# Substitutions in a minibinder against pyridoxine 5'-phosphate synthase

The binder covered two strand segments of pyridoxine 5'-phosphate synthase from Verrucomicrobiota, together with the neighbouring helices and loops. This surface mixed exposed backbone, hydrophobic side chains and scattered charges. The starting minibinder had 66 residues and paired its first and third strands with the two target segments.

Target sequence: MIEFALKLKPDSVCVVPENRAEISTEGGLDVVKNRERVRACTEAMNEAGIQTSLFIDPDQAQIELSAELKAPWVELHTGAYANAYHTPRRQSEFKRLCVGATIAHGCGLTVNAGHGINYVNIAEVRDIPHLHELNIGHSIVCRALFTGIEEAVREMRVRMNPPQSCVSGHAPRAIL

Starting binder sequence: SMLLVARLRNPVVDEDGREIYRDRLIPIFDDGEHVPAELDSPDGLQVSARRDPDGRWVISAIRVLQ

Predicted complex (target, then binder):
Amino acid sequence: MIEFALKLKPDSVCVVPENRAEISTEGGLDVVKNRERVRACTEAMNEAGIQTSLFIDPDQAQIELSAELKAPWVELHTGAYANAYHTPRRQSEFKRLCVGATIAHGCGLTVNAGHGINYVNIAEVRDIPHLHELNIGHSIVCRALFTGIEEAVREMRVRMNPPQSCVSGHAPRAIL
Amino acid sequence: SMLLVARLRNPVVDEDGREIYRDRLIPIFDDGEHVPAELDSPDGLQVSARRDPDGRWVISAIRVLQ
Repeated sequence: MIEFALKLKPDSVCVVPENRAEISTEGGLDVVKNRERVRACTEAMNEAGIQTSLFIDPDQAQIELSAELKAPWVELHTGAYANAYHTPRRQSEFKRLCVGATIAHGCGLTVNAGHGINYVNIAEVRDIPHLHELNIGHSIVCRALFTGIEEAVREMRVRMNPPQSCVSGHAPRAIL
Repeated sequence: SMLLVARLRNPVVDEDGREIYRDRLIPIFDDGEHVPAELDSPDGLQVSARRDPDGRWVISAIRVLQ
């Protein structure tokens, strides 16, 4: 595993839970349970100049151990939030992400997020503090079945960025 | 228990100077193999976005699962 990744010379590697039947996960990697394997990975990648991201739930113990093991990045698993979006637990799961992002940033980690991000929940996810990168797959593919990939990506980018009020700077020459 | 997903840039420039290859996602299992072709599905795409200096989200990569 590690030796093969070193031969590929990727820009980064993400460490995720394994499901051989499906690549999607219902939760993040348990770094506590996999401490020594994660340590071996982060040490090898850091020596090679390859960024390691740990795909974890937004839990303090997981985040702090990720930093202790010298991973430069974490990706916070947004699945619990996504599953809770239409339930009374939405607000508490969103707060859990925000607290997790703040803890990770305070540990010196680069903070990313992914899993279950869609065209509805993006309106909150985009505002999680300290986010560096968003990773989105399934919902874009599903929309692309109806619109094509170019339009599906364009719409997601629009929804990541709320409308600005008046445009500052040079006044446009308006045509009615 | 765990696997690595490698993110690899793979640009090739066409005769007009445009990039015609997409970036790749390569899953790496404990036995050192990557995902077999029969697991290549429509859900094998990842879109990444990052903030620009003005704080706006921009698409930074589109990666295809290999």

All structures and changes in binding described here were computed, not measured. Each step altered the binder and was compared with the working design, the best one up to that point.

## 1. W57Q

W57Q made predicted binding far weaker. In the binder's fourth strand, tryptophan had rested against target L131, H132, E133, L134 and M160. The variant could not be placed reliably on the target, suggesting that a smaller, polar glutamine could not replace the broad ring. W57 was retained.

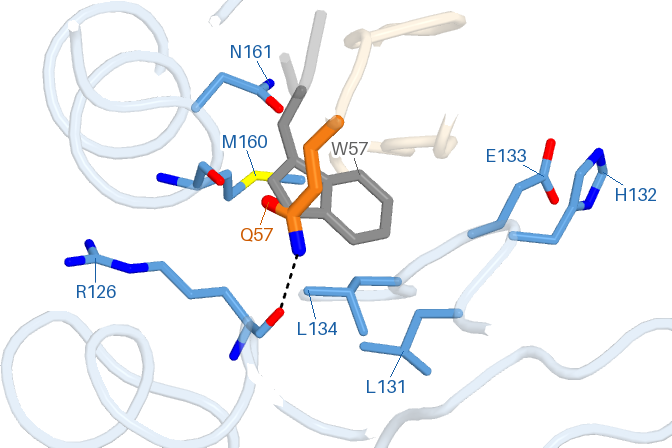
W57Q near target L131, L134 and M160, with the old side chain gray, the new one orange and target residues blue. The close-ups each come from a single predicted structure, whose polar contacts are dashed; the description keeps to bonds found in a majority of the models.

## 2. L8I

With L8I, predicted binding was stronger, and the variant became the working design. Both side chains touched target P10 from the binder's first strand, while binder R7 lost a salt bridge to target E133. The contacts did not explain the gain, although isoleucine's branched shape generally suits strands.

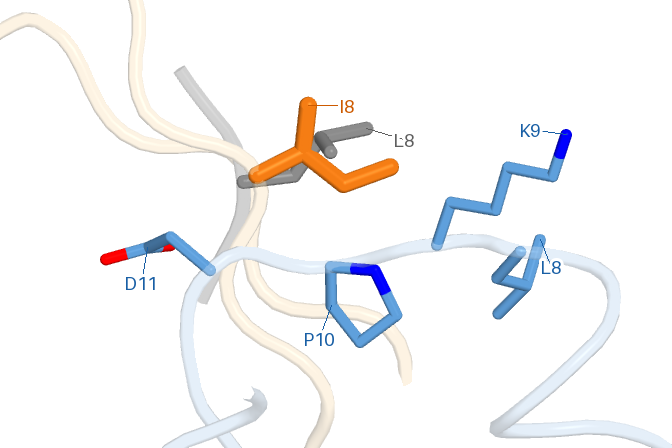
L8I beside target L8, K9, P10 and D11.

## 3. D54E

D54E left predicted binding essentially unchanged and was not adopted at this step. Neither acidic residue made lasting contact with the target from this binder loop, so the extra length probably mattered little.

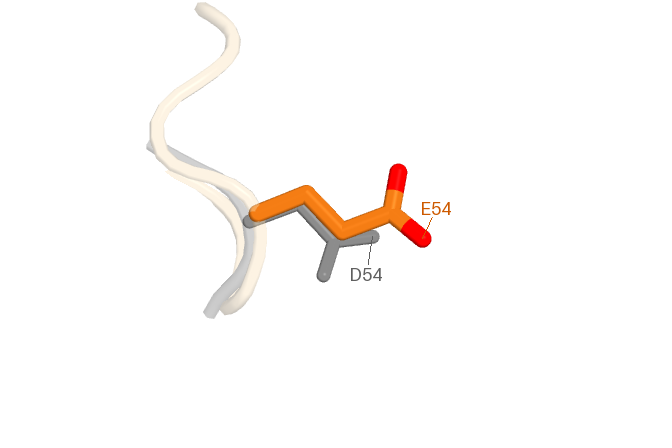
D54E, with no target residue close enough to be drawn.

## 4. M2A+L45H+A49P

Predicted binding was much weaker with M2A+L45H+A49P, which gave no dependable pose and was discarded. Binder M2 had contacted target M1, V15 and R37, L45 had touched target V141, and A49 had paired its backbone with target L134. Alanine removed bulk, histidine added polarity, and proline lacks the backbone hydrogen used in strand pairing. Any of these could have contributed.

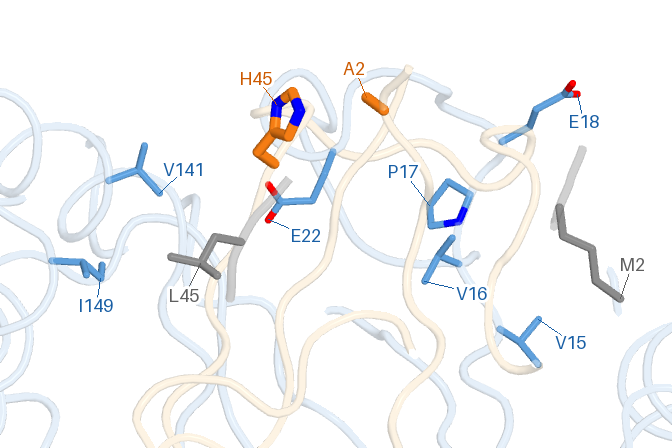
M2A and L45H, with the variant laid onto the earlier design's pose, near target V15, E18, V141 and I149.

## 5. R9F

R9F weakened predicted binding and was rejected. Arginine had lain against target D11 from the binder's first strand, whereas phenylalanine made only a backbone hydrogen bond there. Binder R63 also lost its links to target E133 and N135, though binder R7 regained its salt bridge to E133. A positive side chain plausibly suited the acidic D11 better than a ring.

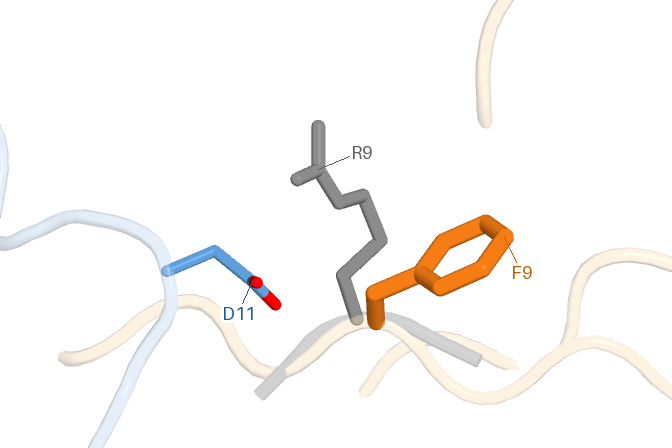
R9F next to target D11.

## 6. S1T+L3R+E15I

The combination S1T+L3R+E15I gave weaker predicted binding and was dropped. Binder T1 kept the backbone pairing with target E18 but lost serine's additional hydrogen bond. R3 preserved leucine's contacts with target V16 and E18, while placing a charge beside the nonpolar valine. Position 15 had no persistent contact in either form. No single substitution could be blamed.

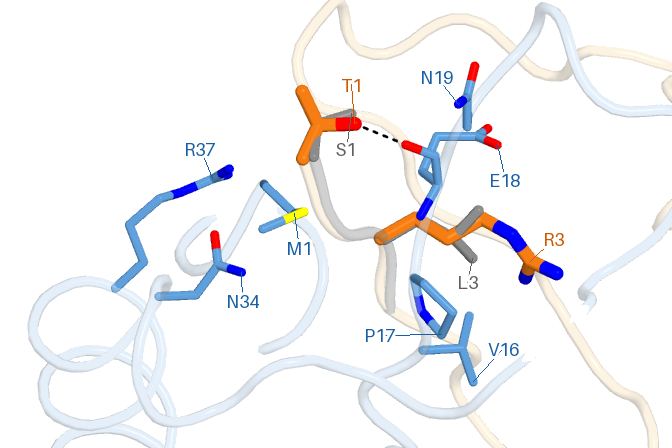
L3R and S1T near target V16, P17, E18 and R37.

## 7. A49F

A49F produced stronger predicted binding and was carried forward. In the binder's third strand, alanine's side chain had reached only target M160. Phenylalanine kept that contact and the backbone bond to target L134, and also reached I136, I140, M156 and R157. The ring apparently filled a largely hydrophobic space between a strand and two helices of the target.

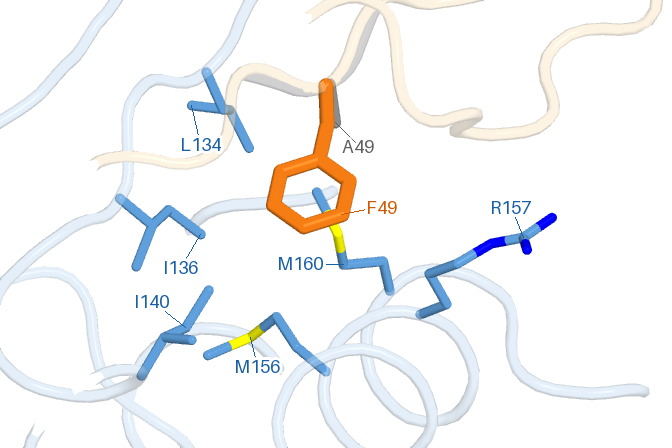
A49F among target L134, I136, I140, M156, R157 and M160.

## 8. R7N

Predicted binding became far weaker with R7N, so arginine stayed. Asparagine preserved the first strand's backbone pairing with target D11 and S12, and a further hydrogen bond to S12. It gave up the salt bridge to D11 and the packing against D11 and W73. Those losses may have mattered, as may asparagine's low preference for strands.

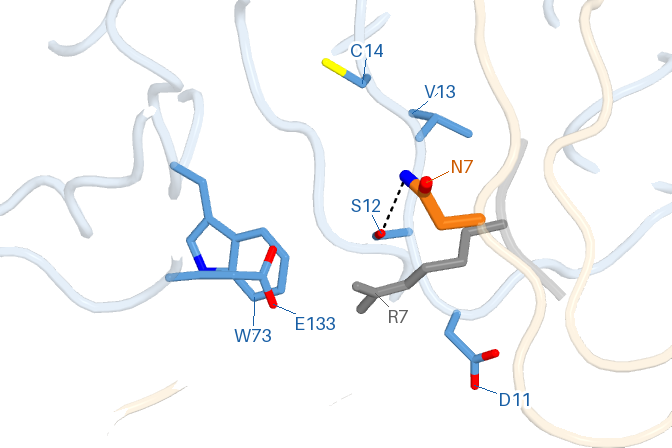
R7N near target D11, S12, W73 and E133.

## 9. L4F+R7T+E38Q

L4F+R7T+E38Q had little net effect on predicted binding and was not kept. Binder F4 added target I2, A5 and V13 to leucine's contacts with M1, V15 and C41. T7 retained only backbone pairing, and position 38 stayed off the interface. Arginine at position 7 was therefore dispensable in this combination. The larger ring may have compensated, or threonine may have suited the strand better than asparagine.

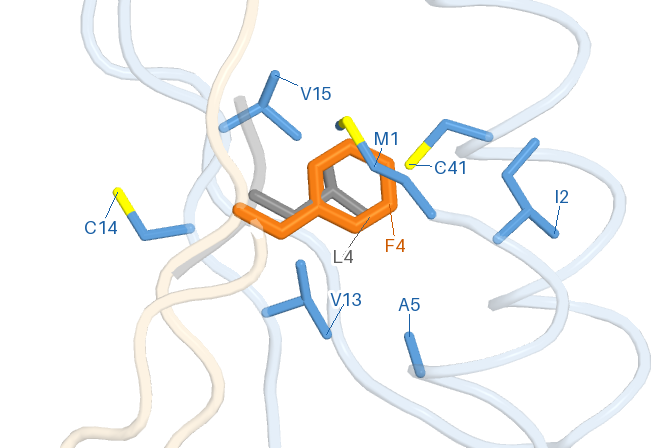
L4F among target M1, I2, A5, V13, V15 and C41.

## 10. D43N

After D43N, predicted binding was about the same, and aspartate was retained. It had no stable contact from this binder loop, and asparagine only grazed target H138. The charge appeared to contribute little.

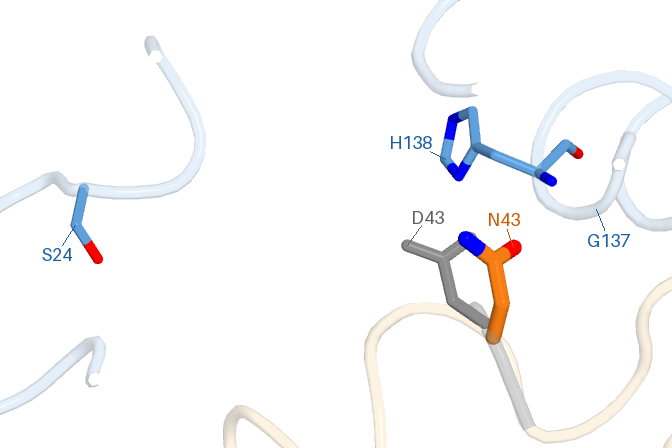
D43N near target S24, G137 and H138.

## 11. S1V

S1V led to weaker predicted binding and was set aside. Both residues paired the binder's N-terminal backbone with target E18, but binder R7 lost its salt bridge to target D11 in the variant. The local contacts gave no clear cause. A small polar residue may have suited this end better than branched valine or threonine.

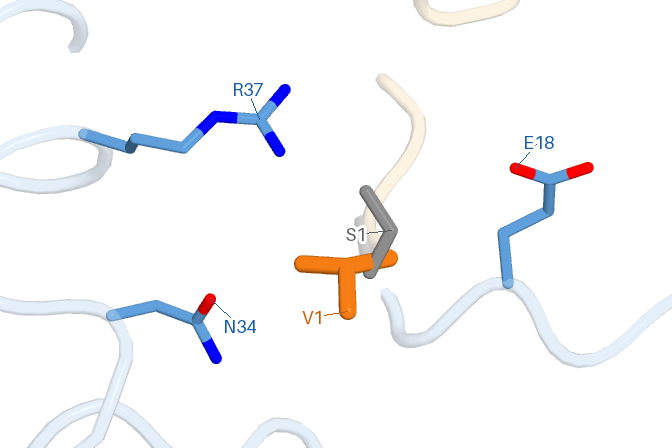
S1V near target E18, N34 and R37.

## 12. F29D+D30E+D54E

F29D+D30E+D54E strengthened predicted binding and became the working design. In the loop after the binder's second strand, F29 had leaned on target E18, whereas D29 only brushed target M1. The longer E30 kept the salt bridge to target R37 and added packing against M1, though it remained near the like-charged E18. E54 still made no lasting contact. Since D54E alone had been neutral earlier, the gain probably came from position 29, position 30 or both.

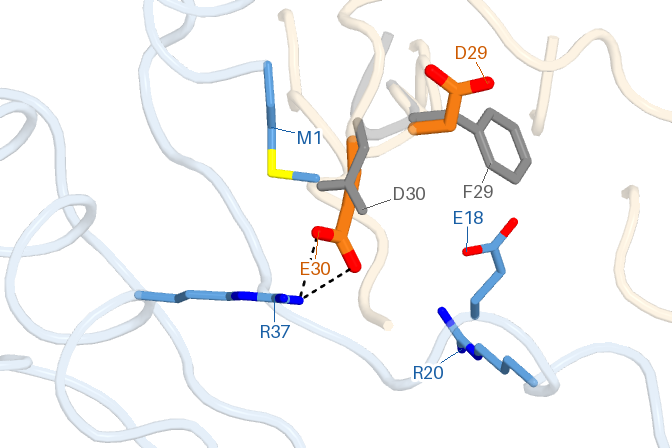
D30E and F29D near target M1, E18, R20 and R37.

## 13. R56W

Predicted binding was weaker with R56W, which was rejected. From the binder's fourth strand, tryptophan made fuller contact with target N161 than arginine had, but the salt bridge between binder R7 and target D11 disappeared. A bulky ring beside this polar residue seemed to offer no advantage, though the cause was uncertain.

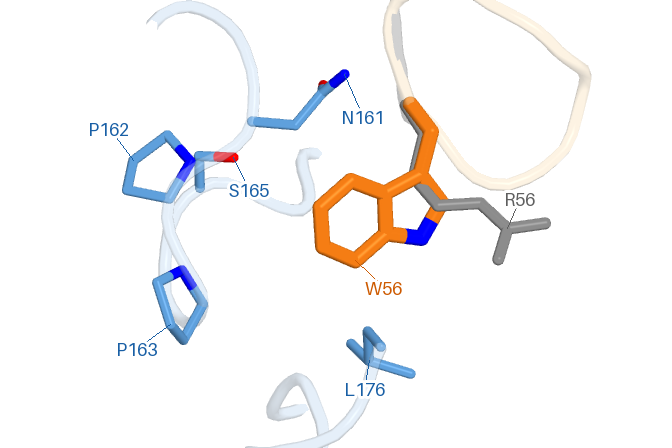
R56W near target N161, P162 and P163.

## 14. I28T

I28T also weakened predicted binding, and isoleucine was kept. From the binder's second strand, it had covered target M1, F4 and A5, while threonine reached only F4. The smaller, more polar side chain probably left this hydrophobic patch poorly covered.

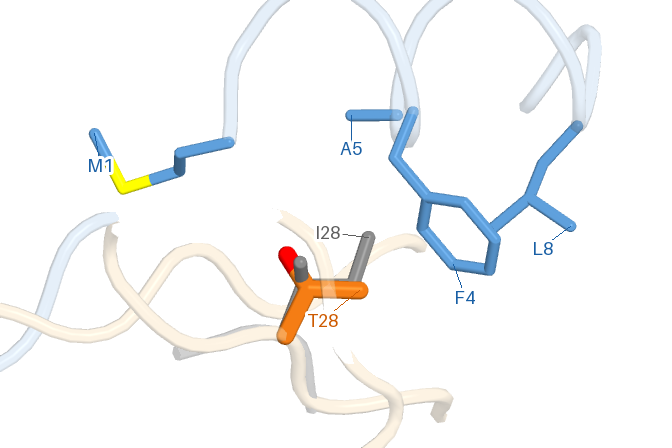
I28T against target M1, F4, A5 and L8.

## 15. L3M

The L3M variant had weaker predicted binding and was discarded. Methionine preserved the first strand's backbone bond to target V16 and its packing against V16 and E18. Elsewhere, binder R7 lost its salt bridge to target D11, while binder R50 gained one to target E133. These shifts did not clearly explain the result, but compact leucine may have fitted better than flexible methionine or arginine.

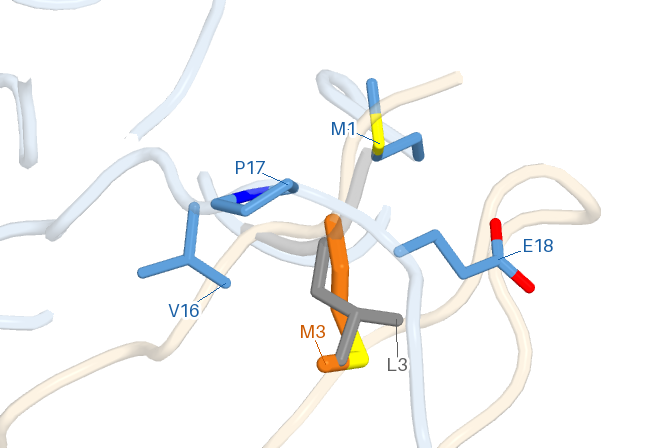
L3M beside target M1, V16, P17 and E18.

## 16. D29R

D29R gave far weaker predicted binding and was not adopted. Aspartate had only skimmed target M1, whereas arginine formed a salt bridge with target E18. However, binder V5 lost contact with target V16, and binder R7 lost its salt bridge to target D11 and a hydrogen bond to S12. The new charge pair may have come at the expense of the first strand's fit.

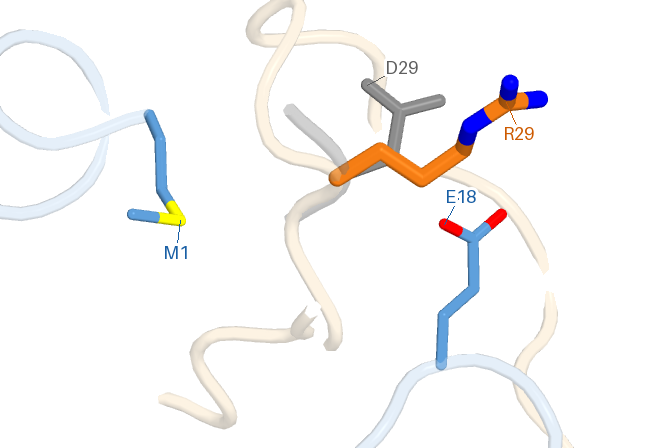
D29R near target M1 and E18.

## 17. D43G

D43G made no appreciable difference to predicted binding and was left out. Glycine removed a marginal contact with target H138. Together with D43N, this suggested that the binder's side chain here added little.

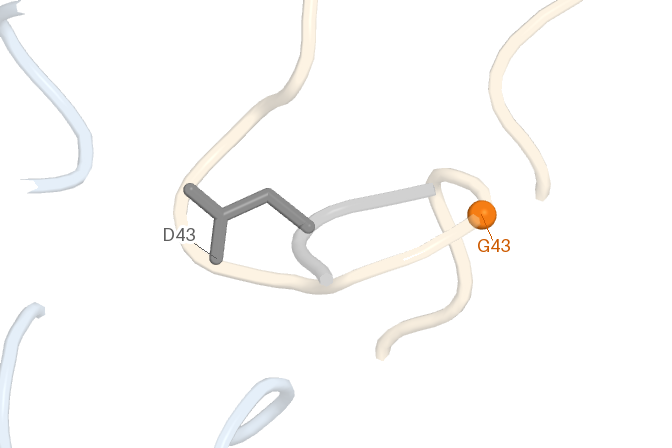
D43G, with the old binder laid onto the new pose and no target residue close enough to be drawn.

## The resulting design

The best design came from step 12 and carried L8I+F29D+D30E+A49F+D54E. Its predicted binding was far stronger than that of the starting binder, and its interface was modelled with confidence.

Final binder sequence: SMLLVARIRNPVVDEDGREIYRDRLIPIDEDGEHVPAELDSPDGLQVSFRRDPEGRWVISAIRVLQ

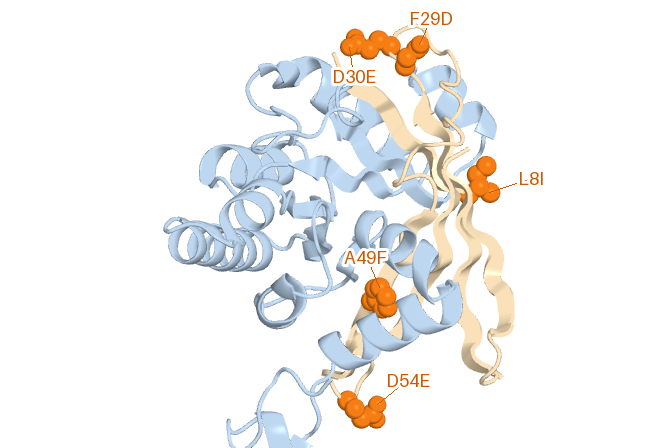
The whole final complex, with the target pale blue, the binder pale orange and side chains that differ from the start as orange spheres.

## What the predictions favored

The predictions favored backbone pairing along both target segments: binder positions 1, 3, 5 and 7 with the stretch from D11 to E18, and positions 47 and 49 with I136 and L134. Large aromatics at binder positions 49 and 57 suited the hydrophobic surface around target L134 and M160. Binder I28 covered the target's N-terminal patch, and isoleucine was preferred to leucine at binder position 8.

Serine was favored at binder position 1, leucine at 3 and arginine at 9. Arginine at 7 was far better than asparagine, although threonine was tolerated in combination. The acidic binder pair D29 and E30 was favored as a unit, with E30 bridging to target R37, while positions 43 and 54 tolerated the changes tried.

The predictions argued against smaller polar residues at binder positions 28 and 57, arginine at 29, and aromatics at 9 and 56. Proline within a pairing strand remained a chemical risk, though it was never tested alone. A new contact or salt bridge did not by itself ensure stronger predicted binding.